Q: How can a small protein grip a site that combines an exposed strand edge, nonpolar patches and charged helices? The target is the bacterial phosphohistidine phosphatase SixA.

Target sequence: MIVYVMRHAEAVEGSDTLQDEWRYLTEKGRSAAEKMSSSIARFGPKPRLTITSPLTRAVQTAEIAAEKACRKNVVVASGLLLPGADIGELVARLKECRATKRVMLVGHEPQLGALVATLLGRENETISLKKGACVALEFDPDKDGKPASFLWYLAPGKKKLTSLKKAFSRK

Starting minibinder: MIIAPIFENEDYLLIVDEYGWFRAIDKETGELISTKDEEYFIELLMKVTGIKDREEARRLVEKGKEKVKELKNQ

The two are predicted to dock like this:
Amino acid sequence: MIVYVMRHAEAVEGSDTLQDEWRYLTEKGRSAAEKMSSSIARFGPKPRLTITSPLTRAVQTAEIAAEKACRKNVVVASGLLLPGADIGELVARLKECRATKRVMLVGHEPQLGALVATLLGRENETISLKKGACVALEFDPDKDGKPASFLWYLAPGKKKLTSLKKAFSRK
Amino acid sequence: MIIAPIFENEDYLLIVDEYGWFRAIDKETGELISTKDEEYFIELLMKVTGIKDREEARRLVEKGKEKVKELKNQ
Repeated sequence: MIVYVMRHAEAVEGSDTLQDEWRYLTEKGRSAAEKMSSSIARFGPKPRLTITSPLTRAVQTAEIAAEKACRKNVVVASGLLLPGADIGELVARLKECRATKRVMLVGHEPQLGALVATLLGRENETISLKKGACVALEFDPDKDGKPASFLWYLAPGKKKLTSLKKAFSRK
Repeated sequence: MIIAPIFENEDYLLIVDEYGWFRAIDKETGELISTKDEEYFIELLMKVTGIKDREEARRLVEKGKEKVKELKNQ
């Protein structure tokens, strides 16, 4: 199965009158998410299901992605994509989607980096996605001991990287 | 950001936004489904309200869409 791990796009800053959970995407963030979603659709194959954190900025990112990358305009939110949620439970939930074969997850750092590291069998490494960036991994949900394969990483305004070292090496 | 209510009870909040996304939100857990498929959303609305007349449910959805248009014109 293929998993597309996407960090929410740029959101407005919080303030005394705007709580963190309600921070919504900037116009720049929406435009970046639209371009990212078009790129994912062009690379293929398209995601079939989009699961997101319930926070507004993640929901909006997932909606844009689902419209462009998936012909089914349905987005499901799960608390397992909230900051601080358990990675093991998130992996188990992802495996429950095996029949779908291609699933997008939209969430937050540092949890998404930890998820990617876990799926790659590299839990001791620090992996961090840029805002609005997406990483694609392929794995067998029936083989618990087999690490996922890295397919590509794309950050807004950058070219697709197919080398894990180049995608996440610090410079 | 512009949103309008379609339905709310103790357990659920259903809304539509300025981009044409319909959201059904479980108020206790914060879990949600978001969709642009109006007919699918009407089915969700009927389930959570117990409304059996699909045209009555459609009228609630249309009312929310009209409210969004009103708010965009302010």

A: It has to pair with the backbone while fitting its side chains to the surface alongside. All structures and binding effects here are computed predictions, not measurements.

Q: The first binder variant has Y to K at position 19 and R to K at position 23. What do the old residues touch?

A: Y19 rests on target R30, while R23 lies against target V59 and forms a salt bridge with E63. Predicted binding is much weaker, with no reliable pose. Lysine keeps arginine's charge, but that does not rescue this pair.

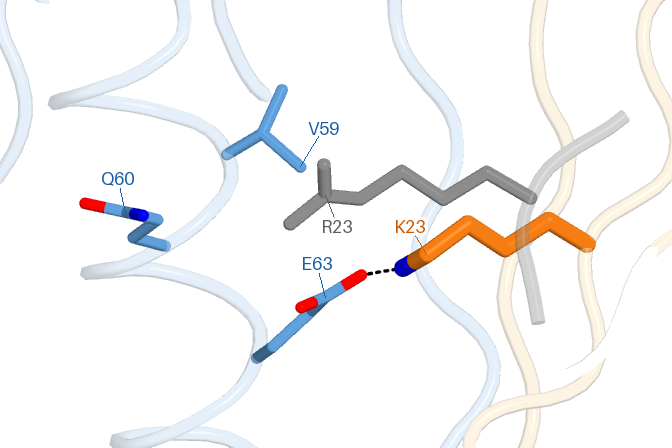
R to K at position 23 near target V59, Q60 and E63, with the old side chain gray, the new orange and target residues blue. Here and below, any dashes link polar atoms that lie close in one sampled model; the discussion ignores those that don't recur across predictions.

Q: What about Y to K at position 19 with R to H at position 23?

A: The same contacts are at stake. This variant scores far below the start and has no dependable pose. Lysine near target R30 may be repelled, but neither variant isolates it.

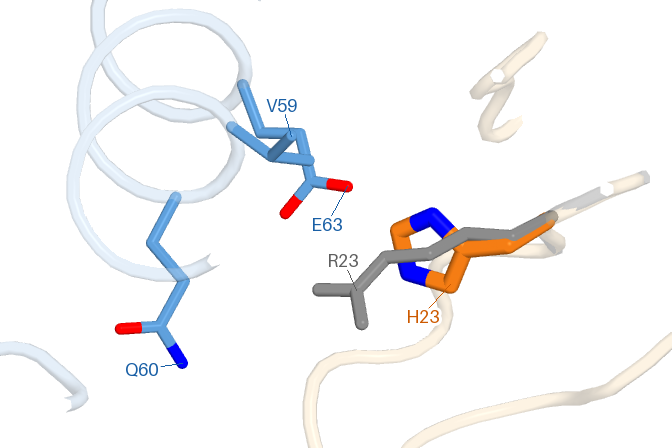
R to H at position 23, laid onto the earlier pose, with target V59, Q60 and E63.

Q: Next, E to D at position 31 and L to R at position 32?

A: E31 grazes target A77. L32 packs against target P54, V59 and A77 and makes a backbone hydrogen bond with A77. The pair is predicted to impair binding severely, leaving the pose uncertain. A long, charged side chain probably suits that nonpolar patch poorly.

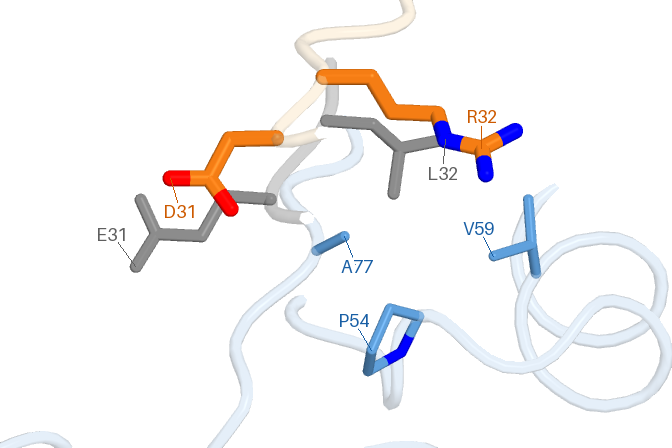
L to R at position 32 and E to D at position 31, with target P54, V59 and A77.

Q: And R to N at position 23 with K to F at position 36?

A: R23 contacts target V59 and E63; K36 forms a salt bridge with target E67 and pairs with the backbone of N73. The modelled interaction gets much weaker, without a trustworthy pose. Losing positive charges beside the glutamates could be responsible.

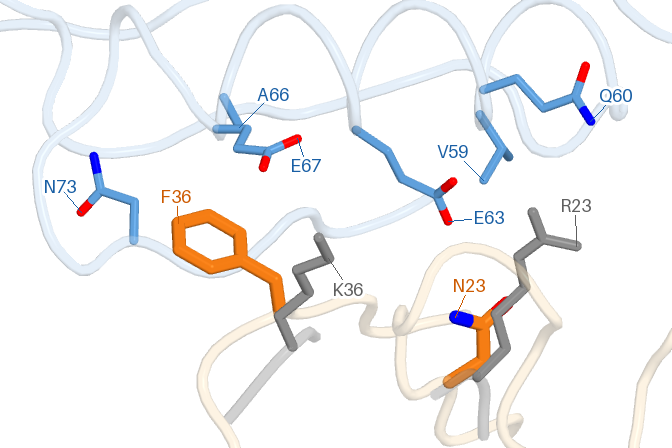
K to F at position 36 and R to N at position 23, with target V59, Q60, E63, A66, E67 and N73.

Q: What does I to K at position 3 do?

A: I3, in the binder's first strand, has no steady target contact. The variant underperforms badly in silico, and no convincing pose emerges. The original contacts do not explain this.

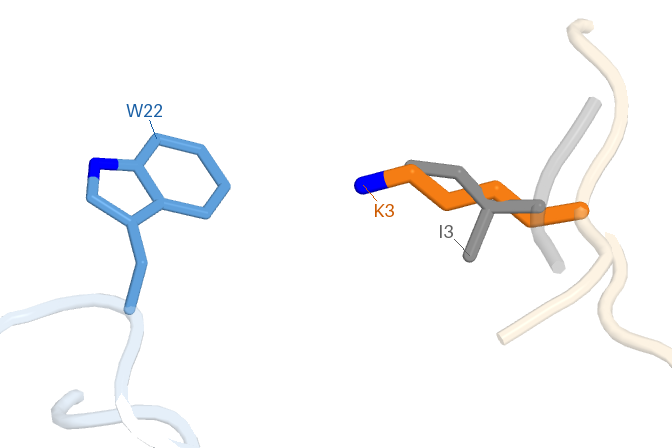
I to K at position 3, with target W22.

Q: How about L to G at position 32?

A: Leucine covers target P54, V59 and A77. The variant scores far above the start and becomes the running best. G32 keeps the backbone bond to A77, and binder E31 now packs against target S78 and G79. Removing the side chain may let the strands settle closer.

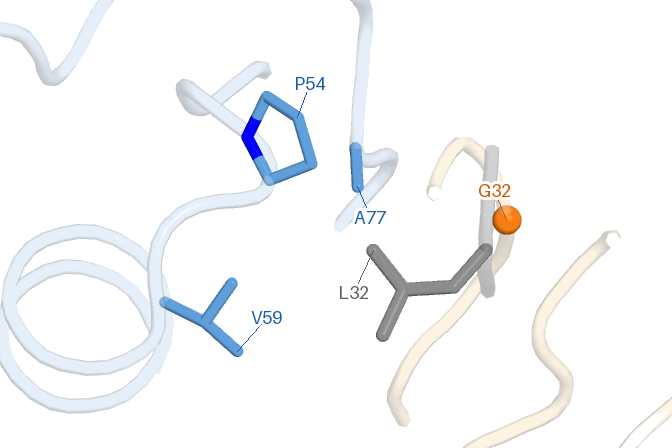
L to G at position 32, with target P54, V59 and A77.

Q: From there, R to I at position 23 and G to L at position 32?

A: R23 now leans on target V59, and G32 bonds to A77. Predicted binding is far weaker than for the running best. I23 only brushes target E63; L32 regains V59 and A77 packing, but binder E31 loses target S78 and G79. This fits leucine propping the strands apart, though I23 may contribute.

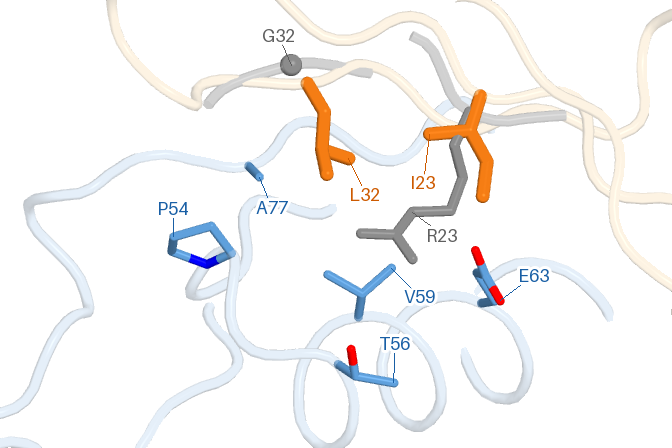
G to L at position 32 and R to I at position 23, with target P54, T56, V59, E63 and A77.

Q: And G to W at position 32 alone?

A: Glycine's contact is its backbone bond to target A77. The modelled interaction weakens sharply, with no credible pose. There is probably too little room for the rings.

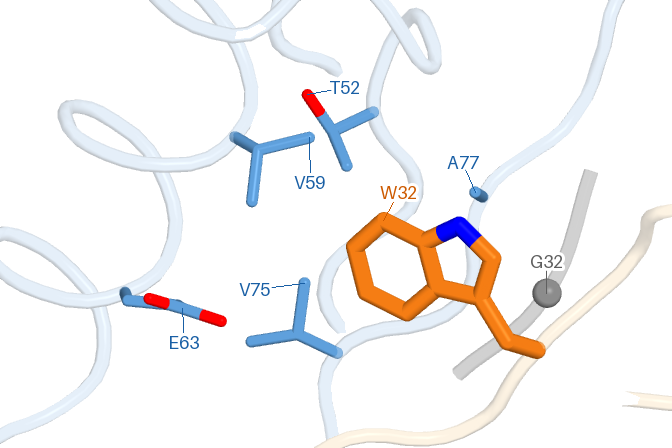
G to W at position 32, with target T52, V59, E63, V75 and A77.

Q: What follows from S to A at position 34?

A: S34 packs against and hydrogen-bonds to target E63, while its backbone pairs with V75. The substitution is predicted to impair binding greatly. A34 retains the packing and backbone pairing, so the missing hydroxyl bond to E63 is the likely cause.

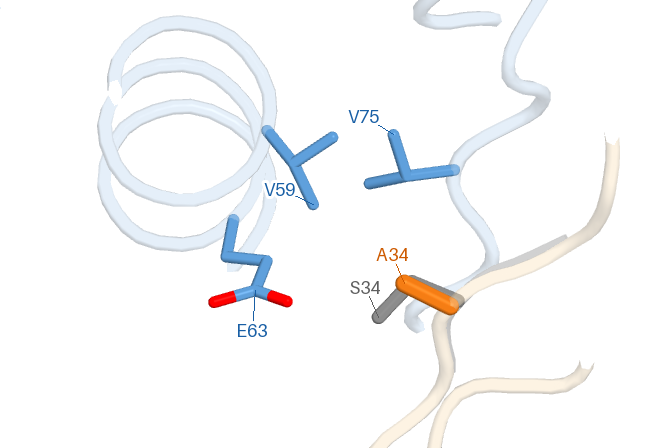
S to A at position 34, with target V59, E63 and V75.

Q: Then M to F at position 1 and R to Y at position 23?

A: M1 sits against target Y24 and T56, and R23 against V59. The pair scores far below the running best and yields no reliable pose. Either ring might fit badly; their effects cannot be separated.

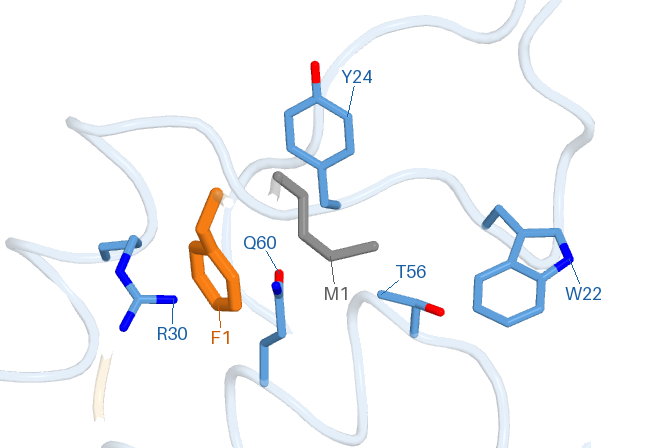
M to F at position 1, laid onto the earlier pose, with target W22, Y24, R30, T56 and Q60.

Q: How do R to H at position 23 and G to P at position 30 fare?

A: R23 contacts target V59, while G30 skims target P54 and A77. Predicted binding is much weaker, and the pose is unresolved. Proline could distort the pairing strand, although histidine may also matter.

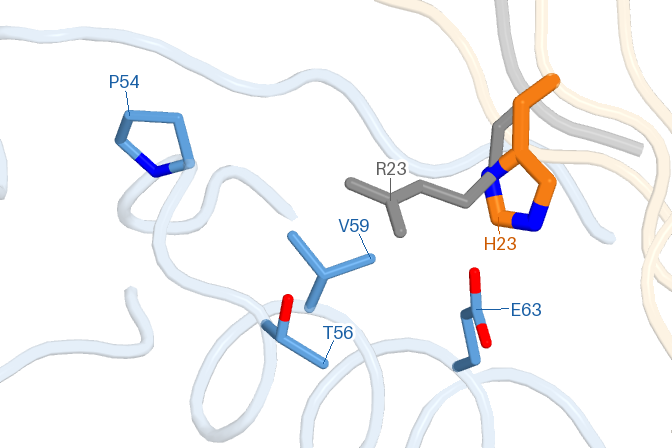
R to H at position 23, with target P54, T56, V59 and E63.

Q: What about D to E at position 26 and G to M at position 30?

A: D26 has no lasting target contact, and G30 only skims P54 and A77. This variant outperforms the running best in silico and replaces it. E26 still makes no steady contact, while M30 reaches target E21 and P54. The added packing plausibly helps, though it is not isolated.

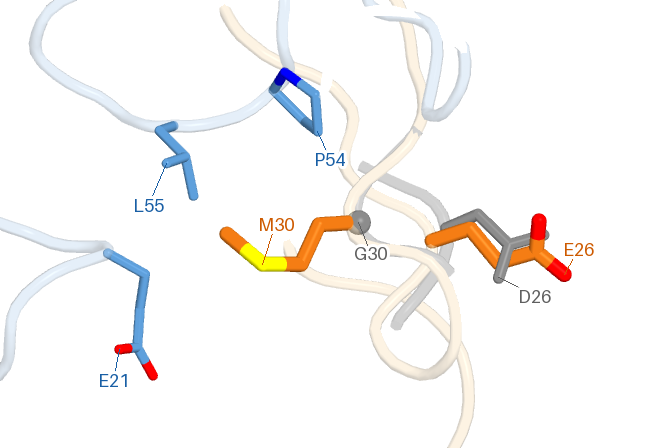
G to M at position 30 and D to E at position 26, with target E21, P54 and L55.

Q: Next, G to I at position 32 and T to I at position 35?

A: G32 pairs with target A77; T35 bonds to the backbone of target N73 and touches V74. The variant underperforms by a wide margin in silico, with no dependable pose. Crowding at 32 and a lost hydroxyl at 35 could both contribute.

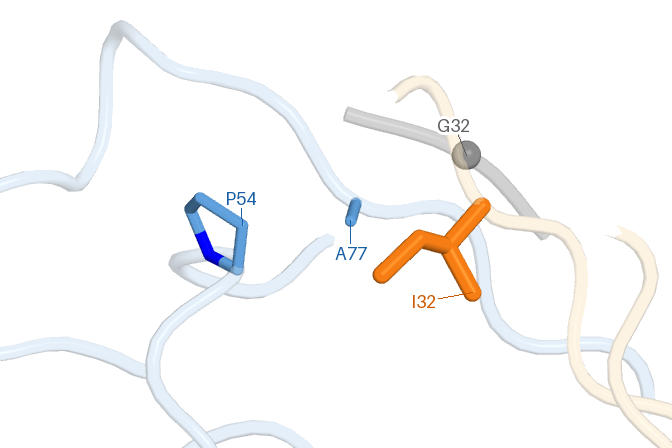
G to I at position 32, with target P54 and A77.

Q: And F to M at position 22 with R to F at position 23?

A: F22 makes no steady target contact, and R23 rests on target V59. The pair is predicted to improve binding and becomes the running best. M22 has no steady contact either, but F23 covers target V59 and A77. Binder I3, L13 and I15 gain packing on target W22, while binder E31 and Y40 lose packing on target G79 and V74, respectively. The ring may suit this nonpolar patch, though either substitution could drive the gain.

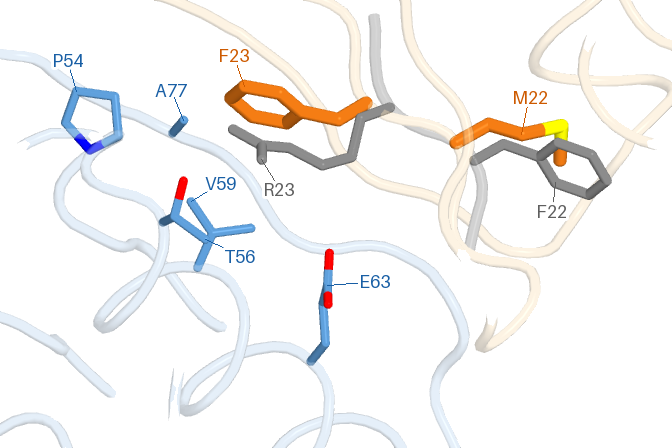
R to F at position 23 and F to M at position 22, with target P54, T56, V59, E63 and A77.

Q: What does E to D at position 31 do on its own?

A: E31 packs against and hydrogen-bonds to target S78, and bonds to the backbone of G79. Predicted binding is essentially unchanged, so E31 stays. The shorter D31 keeps only the G79 bond, suggesting that the S78 contacts are dispensable.

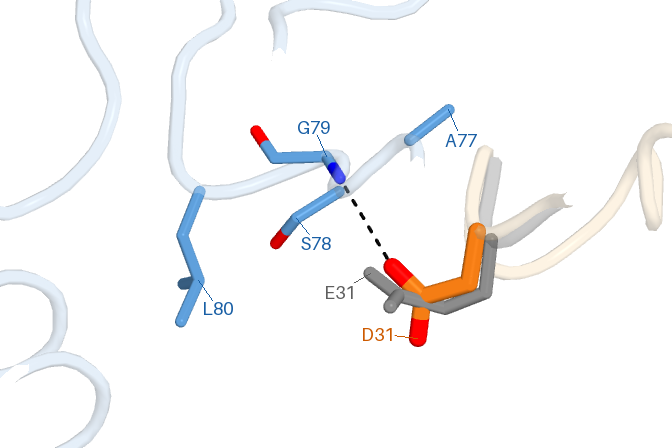
E to D at position 31, with target A77, S78, G79 and L80.

Q: Which design is best overall?

A: The one carrying M22, F23, E26, M30 and G32, which scores far above the start with a confidently predicted interface.

Final sequence: MIIAPIFENEDYLLIVDEYGWMFAIEKETMEGISTKDEEYFIELLMKVTGIKDREEARRLVEKGKEKVKELKNQ

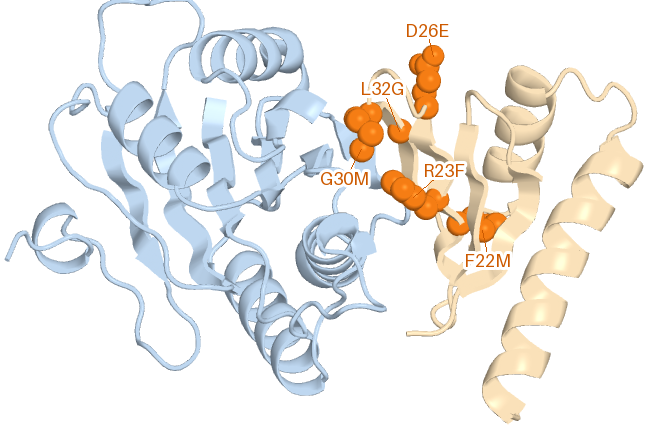
The final complex, target pale blue and binder pale orange, with side chains that differ from the start as orange spheres.

Q: What does this target want from a binder?

A: The predictions favor a strand whose positions 30, 32, 34 and 36 pair with the backbone of target G79, A77, V75 and N73. The clearest preferences are glycine at 32 and serine's hydroxyl at 34, facing target E63; either acidic residue serves at 31.

Less directly, they favor nonpolar binder side chains around that strand: M30 on target P54 and L82, F23 on target V59 and A77, and I3, L13 and I15 on target W22. Binder M1, Y19, T35 and K36 keep their contacts, but are only ever changed in pairs. The predictions argue against bulk at 32, losing the hydroxyl at 34, and lysine at 3.